Student: The target is the lysozyme inhibitor LprI-like N-terminal domain-containing protein from Rhodobacterales, or one domain of it: MKWLALMLLPGAAFAQDGLVFSPQATEACFAEEGYAEDCIGLSANQCMTDIVGGESTAGMGGCLDAEWQYWDDRLNAAYGAAMEQAKSMDEDKMDFAPSQAEALQAMQRLWIPYRDGQCDYVRSQWGGGTGGGPASLECLMTLTARQALFLESATQEY

The starting design is a 92-residue minibinder: MLTREEFIEELRKRLPNPNIELLSKLINVANFMLIYARFKEKGKELFSEEDVEEAKRMLEEAYEEAMKEAKTEEERKDVEEAKKIIEELFGL

A model of the two together, with the target as the first chain:
């Protein structure tokens, strides 16, 4: 609940500034009962429909990057919340138990170069062709969205 | 390097009452070039040289279309200034 309120406010402000990208399609999808991965890319797709030239390389790139930045913001917030919870849980752990905070940090430090490497590989499959940029951006958006959703699920309201 | 939000704020400082719908296609080209610059800064080549040349063509097309749609002399001056800002920032 708290995360949905925060995300709605920033998204609404961006849409009101006359920017074509809005996270509204993504957020409306999450408001419905459904599979969370189906919601990834909906705002980028709406953006491509809404702008003149949205299906060109420049238009697709801009729309995909905009939703990727939305998910990056959600990921950073989710990581912060997960870290706060992990540190709290570590205060009561047995001396021999592994630290949740250390494991979370180690995971995320491995995830970032993995994400970049996987999307560089996706880019390389285009052989320098014009579709490589949008393909790489879609890869970055999708992987970042999945990581954000994973970390959001790792925290519980008490 | 300018972010997307900083670029839009620069437009608003220089264009006192911008018609954002009129400038939309120019903003799309600017957004593409900002993404490219961000990845080049990190040592990554996100887009090919053909993608950059396509963006240059799209800038000229966006300018021509916006000039046809502009209804006032102020709007035409805004389209000209927006194109100049993009060309200066990105070396187009």
């Amino acid at each position: 609940m708290k995360w949905l309120a925060l995300m709605l406010l920033p998204g609404a402000a961006f849409a009101q500034d006359g920017l074509v990208f809005s996270p509204q399609a993504t957020e409306a999808c999450f408001a419905e009962e459904g599979y969370a991965e189906d919601c990834i890319g909906l705002s980028a797709n709406q953006c491509m429909t809404d702008i003149v030239g949205g299906e060109s390389t420049a238009g697709m790139g801009g729309c995909l990057d905009a939703e990727w930045q939305y998910w990056d913001d959600r990921l950073n917030a989710a990581y912060g919340a997960a870290m706060e919870q992990a540190k709290s849980m570590d205060e009561d752990k047995m001396d021999f138990a592994p630290s949740q905070a250390e494991a979370l940090q180690a995971m995320q430090r491995l995830w970032i170069p993995y994400r970049d490497g996987q999307c560089d590989y996706v880019r390389s499959q285009w052989g320098g062709g014009t579709g490589g940029g949008p393909a790489s951006l879609e890869c970055l958006m999708t992987l970042t969205a999945r990581q954000a959703l994973f970390l959001e699920s790792a925290t519980q309201e008490y | 390097m300018l972010t997307r939000e900083e670029f839009i704020e620069e437009l608003r400082k220089r264009l006192p009452n911008p018609n954002i719908e009129l400038l939309s296609k120019l903003i799309n080209v600017a957004n593409f070039m900002l993404i490219y610059a961000r990845f080049k800064e990190k040592g990554k080549e996100l887009f090919s040289e053909e993608d950059v040349e396509e963006a240059k063509r799209m800038l000229e097309e966006a300018y021509e279309e916006a000039m046809k749609e502009a209804k006032t002399e102020e709007e035409r001056k805004d389209v000209e200034e927006a194109k100049k800002i993009i060309e200066e920032l990105f070396g187009l």

Where do they meet?

Tutor: All structures and binding outcomes here are computed, not measured. The site is largely helical. On the binder's second helix, F32 touches target A58, R38 pairs with target D65, and F39 rests against target W68 and L140. The following loop reaches target D120, R123 and L137. Each mutant builds on the best design so far, the parent.

Student: I8, in the first helix, has no steady target contact. Is I8Y expected to enhance or reduce affinity?

Tutor: It is expected to reduce it. No reliable pose emerges, so contacts cannot explain why.

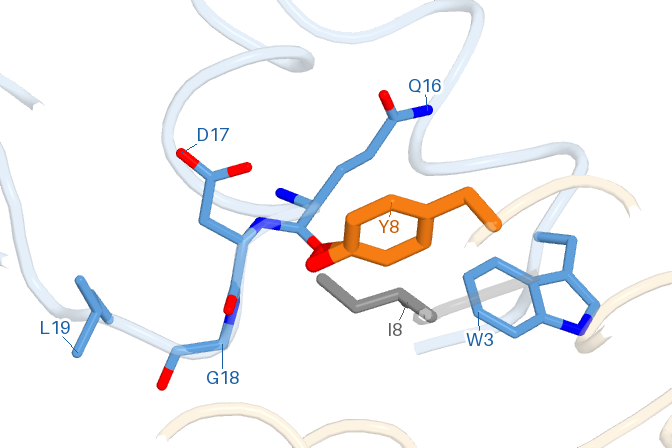
I8Y near target Q16, D17 and L19, with the old side chain gray, the new one orange and target residues blue. Here and below, any dashes link polar atoms that lie close in one sampled model; the text counts only contacts that most of the models share.

Student: Loop residue K44 touches target D116 and forms a salt bridge with target D120. Claim: K44N binds better than the parent. Agree?

Tutor: Disagree; predicted binding is far worse, and the placement becomes uncertain. Short, neutral asparagine probably cannot replace lysine beside those acids.

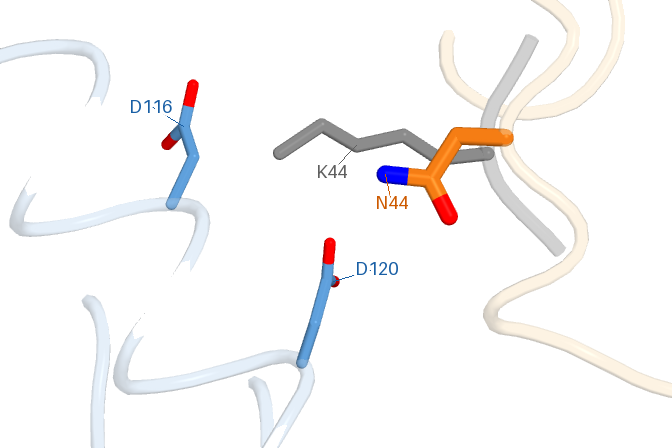
K44N beside target D116 and D120.

Student: M33, in the second helix, makes no lasting target contact. Judge M33F: does binding drop?

Tutor: No, it is predicted to climb, making this the parent. F33 has no steady contact either, but binder I27, N28 and F39 gain target G18, V20 and L137 respectively, while N28 loses its hydrogen bond to target V52. The ring may act indirectly, adjusting how the helix sits.

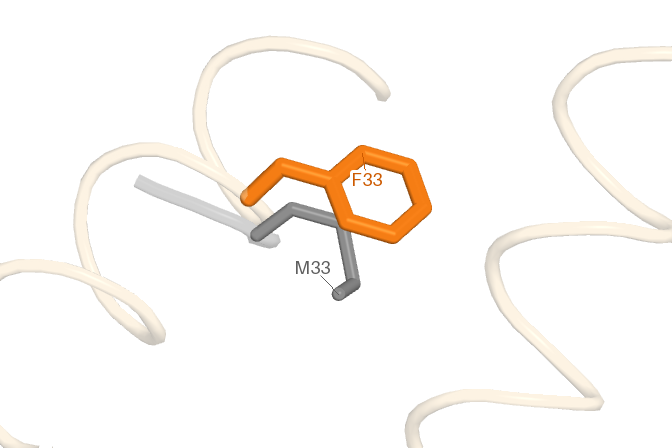
M33F, with no target residue close enough to draw.

Student: N31, on that helix, touches target L19. Should N31E enhance or reduce affinity?

Tutor: A large reduction is expected, with no dependable pose. Nearby target D65 may repel the added negative charge.

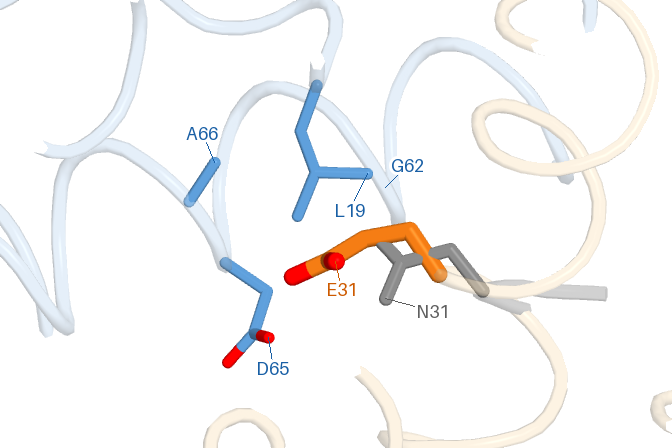
N31E near target L19, G62 and D65.

Student: N28, also on that helix, touches target V20. Claim: N28I is the better binder. Agree?

Tutor: Agree; it is predicted to bind far better and becomes the parent. I28 nestles against target I51 and A58, and binder I20, K25 and L46 gain contacts. A hydrophobic side chain probably suits this nonpolar patch better than an amide.

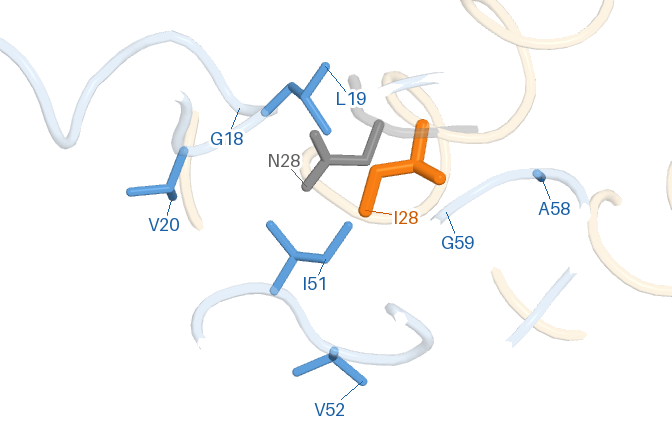
N28I among target V20, I51 and A58.

Student: In the second helix, I20 touches target Q16 and I35 touches target D65. Judge I20Y with I35K: does binding drop?

Tutor: Yes, predicted binding drops steeply. No convincing pose remains, and neither change can be blamed alone.

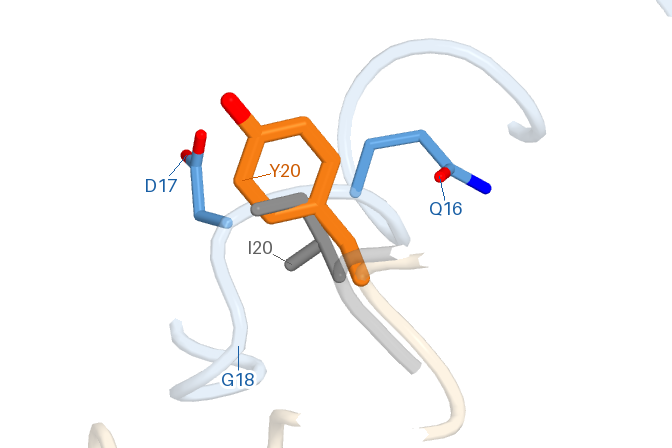
I20Y laid onto the parent's pose, near target Q16, D17 and G18.

Student: M58, in the third helix, only grazes target S56 and A58. Is M58H expected to enhance or reduce affinity?

Tutor: It is expected to reduce it greatly. H58 holds no steady contact, and binder R4, I20 and E50 lose contacts. Flexible, nonpolar methionine may support the interface indirectly.

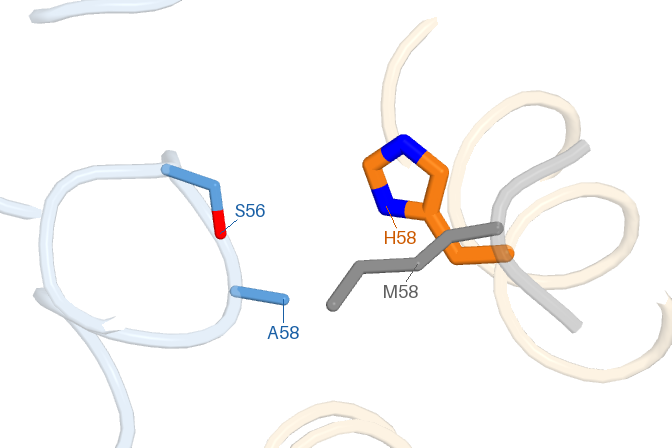
M58H near target S56 and A58.

Student: Back to I20, against target Q16. Claim: I20A improves on the parent. Agree?

Tutor: Disagree; modelled binding is far worse. The binder shifts, A20 meets target G18, and binder K25 leaves target V52. Alanine may be too small to hold the original arrangement.

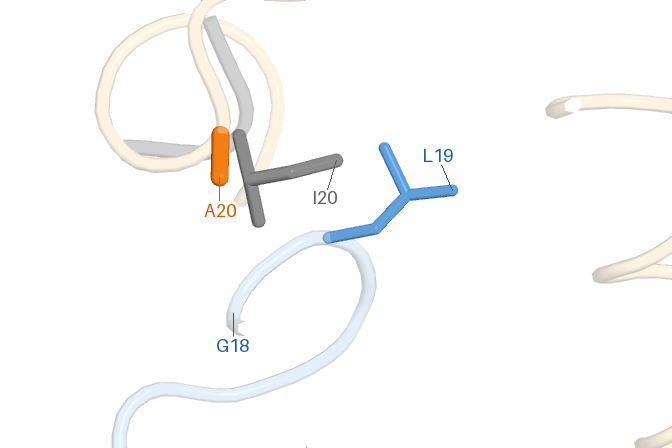
I20A near target G18 and L19, with the parent laid onto the new pose.

Student: In the loop, E45's backbone hydrogen-bonds to target R123. Does binding drop with E45P?

Tutor: Yes, it is predicted to drop. That bond survives, but binder L46 loses target G133 and binder I8 loses target D17. Proline may constrain the loop, or the lost negative charge may matter.

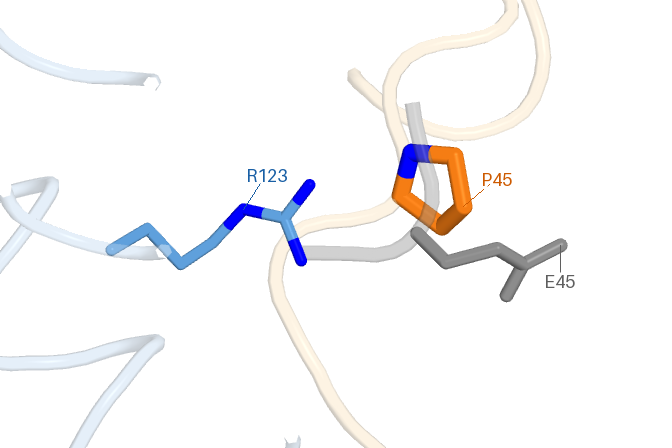
E45P beside target R123.

Student: Neighboring L46 touches target G133 and L137, and its backbone bonds to target R123. Should L46I enhance or reduce affinity?

Tutor: Neither is expected, so the parent stays. I46 keeps those contacts, adds target S136 and forms a backbone hydrogen bond with target G133. Binder E45 loses its bond to target R123, perhaps offsetting the gains.

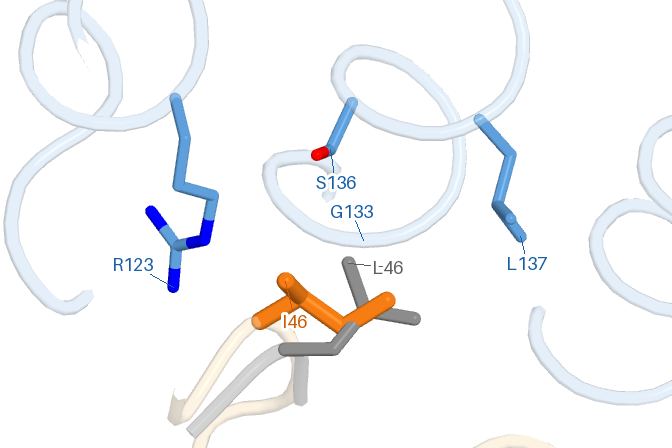
L46I among target R123, G133, S136 and L137.

Student: M58 still brushes target S56 and A58. Claim: M58I binds better. Agree?

Tutor: Disagree; it is predicted to bind far worse. I58 meets target G53 in a shifted pose, and binder I20 and K25 lose contacts. With histidine also disfavored, methionine's long, unbranched shape seems to matter beyond hydrophobicity.

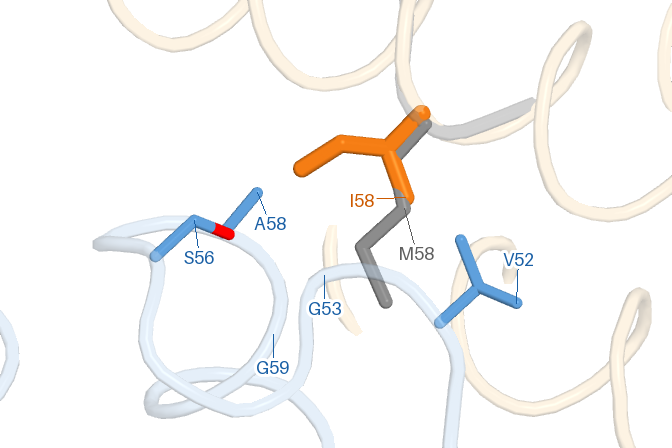
M58I near target G53, S56 and A58, with the parent laid onto the new pose.

Student: First-helix R4 forms a salt bridge with target D17, and second-helix K25 touches target V52. Judge R4Y with K25V: does binding drop?

Tutor: No, computed binding climbs, and both changes join the parent. Y4 skims target L19, giving up the salt bridge, while V25 keeps target V52. Valine may suit that nonpolar neighbor, but the two contributions cannot be separated.

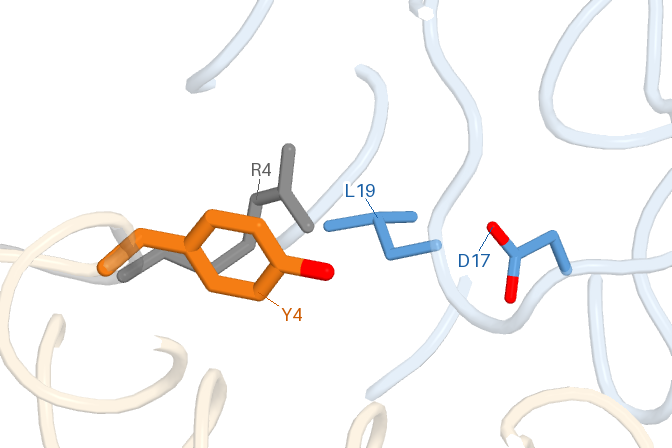
R4Y near target D17 and L19.

Student: I20 now lies against target D17. Is I20L expected to enhance or reduce affinity?

Tutor: It is expected to do neither, so I20 stays. Leucine keeps the contact, probably because its size and hydrophobicity match isoleucine's.

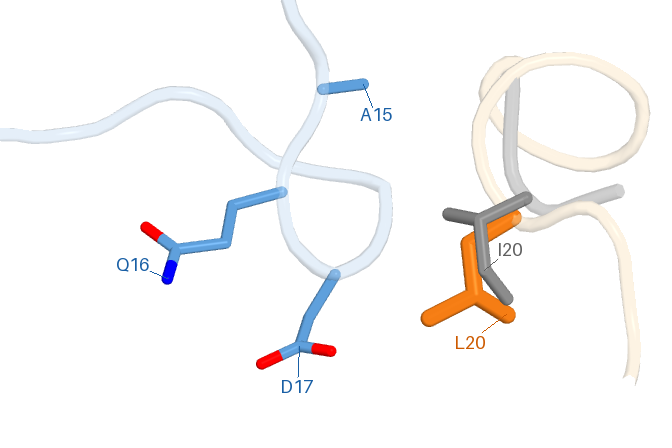
I20L near target A15, Q16 and D17.

Student: The backbones of E45 and L46 bond to target R123, and L46 touches target G133 and L137. Claim: E45R with L46P binds better. Agree?

Tutor: Disagree; predicted binding is far worse. Both bonds disappear, and R45 only grazes target R123. P46 bonds to target G133's backbone but loses leucine's packing. Charge repulsion, loop stiffening or both could be responsible.

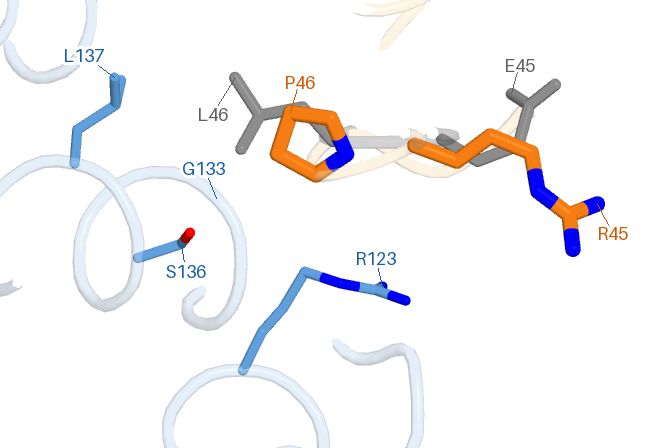
E45R and L46P near target R123, G133 and L137.

Student: I20 touches target D17, while N31 lightly meets target L19 and G62. Does binding drop with I20V plus N31Q?

Tutor: Yes, a large drop is predicted. V20 meets target L19 and V20; Q31 touches target G62 and A66 and hydrogen-bonds to target D65. However, the binder shifts, R38 loses its salt bridge and I28 leaves target A58. Those losses probably outweigh the gains, though either change could cause them.

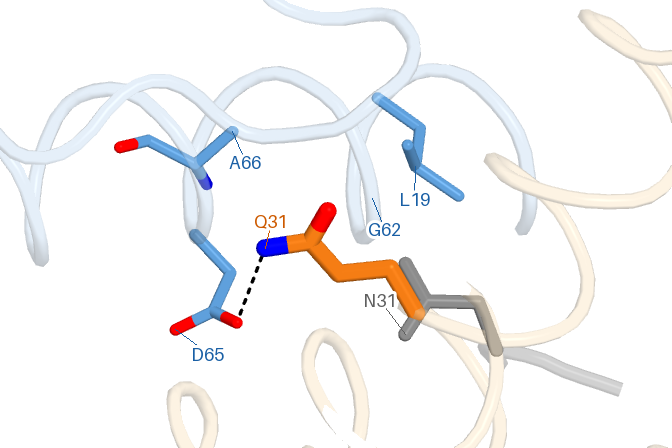
N31Q among target L19, G62, D65 and A66.

Student: D51, in the third helix, rests against target T57 and T130. Should D51N enhance or reduce affinity?

Tutor: A reduction is expected. N51 keeps both contacts and adds hydrogen bonds to both residues, so the contacts do not explain it.

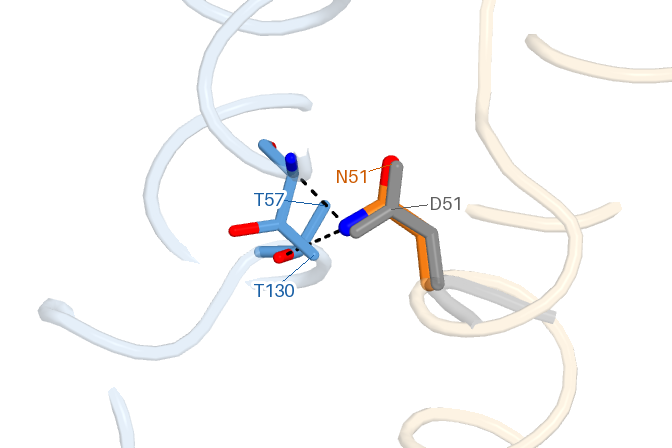
D51N beside target T57 and T130.

Student: I35 lies against target D65. Claim: I35P beats the parent. Agree?

Tutor: Disagree; modelled binding is far worse. P35 adds target L137, but the pose moves and binder I20, I28 and F39 each lose a contact. Proline probably distorts this central helix.

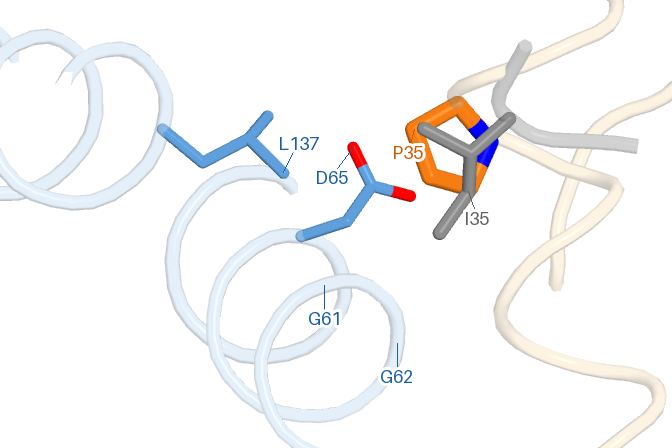
I35P near target G62, D65 and L137.

Student: E50, in the third helix, scarcely reaches target T130. Judge E50Q: does binding drop?

Tutor: No, it is predicted to hold steady, and the parent stays. Q50 has no lasting contact, suggesting that this charge contributes little.

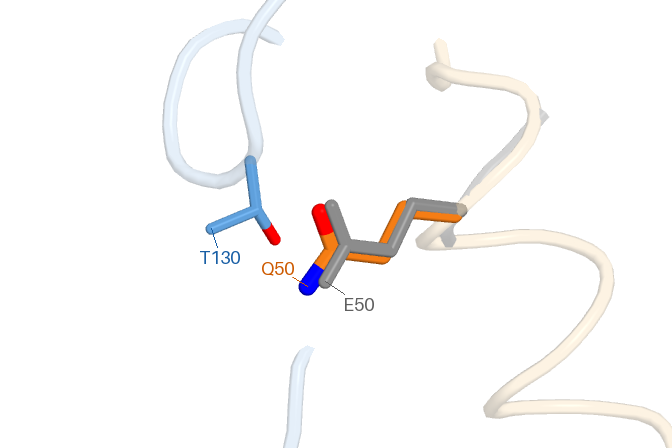
E50Q near target T130.

Student: Which design is best overall?

Tutor: The one carrying R4Y, K25V, N28I and M33F, predicted to bind far better than the start, with a confidently modelled interface: MLTYEEFIEELRKRLPNPNIELLSVLIIVANFFLIYARFKEKGKELFSEEDVEEAKRMLEEAYEEAMKEAKTEEERKDVEEAKKIIEELFGL

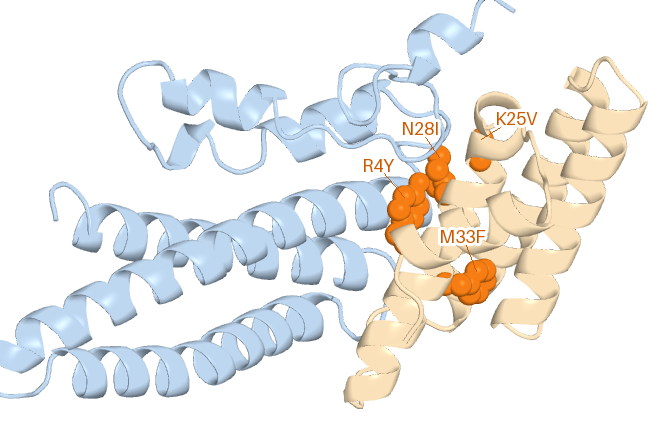
The final complex, with the target pale blue, the binder pale orange and side chains that differ from the start as orange spheres.

Student: What does this target want from a binder?

Tutor: The predictions favor a largely hydrophobic face on the second helix: isoleucine or leucine at 20, and especially I28 against target I51 and A58. V25, F32, I35 and F39 extend that face, though their individual worth is less certain. Positive R38 and K44 pair with target D65 and D120. The loop offers its backbone to target R123, with leucine or isoleucine at 46 against target L137. F33, D51 and M58 are favored for reasons their own contacts leave unclear.

The predictions disfavor proline at 35 or 45, alanine at 20, glutamate at 31 and loss of K44's charge. Extra hydrogen bonds alone do not guarantee better predicted binding.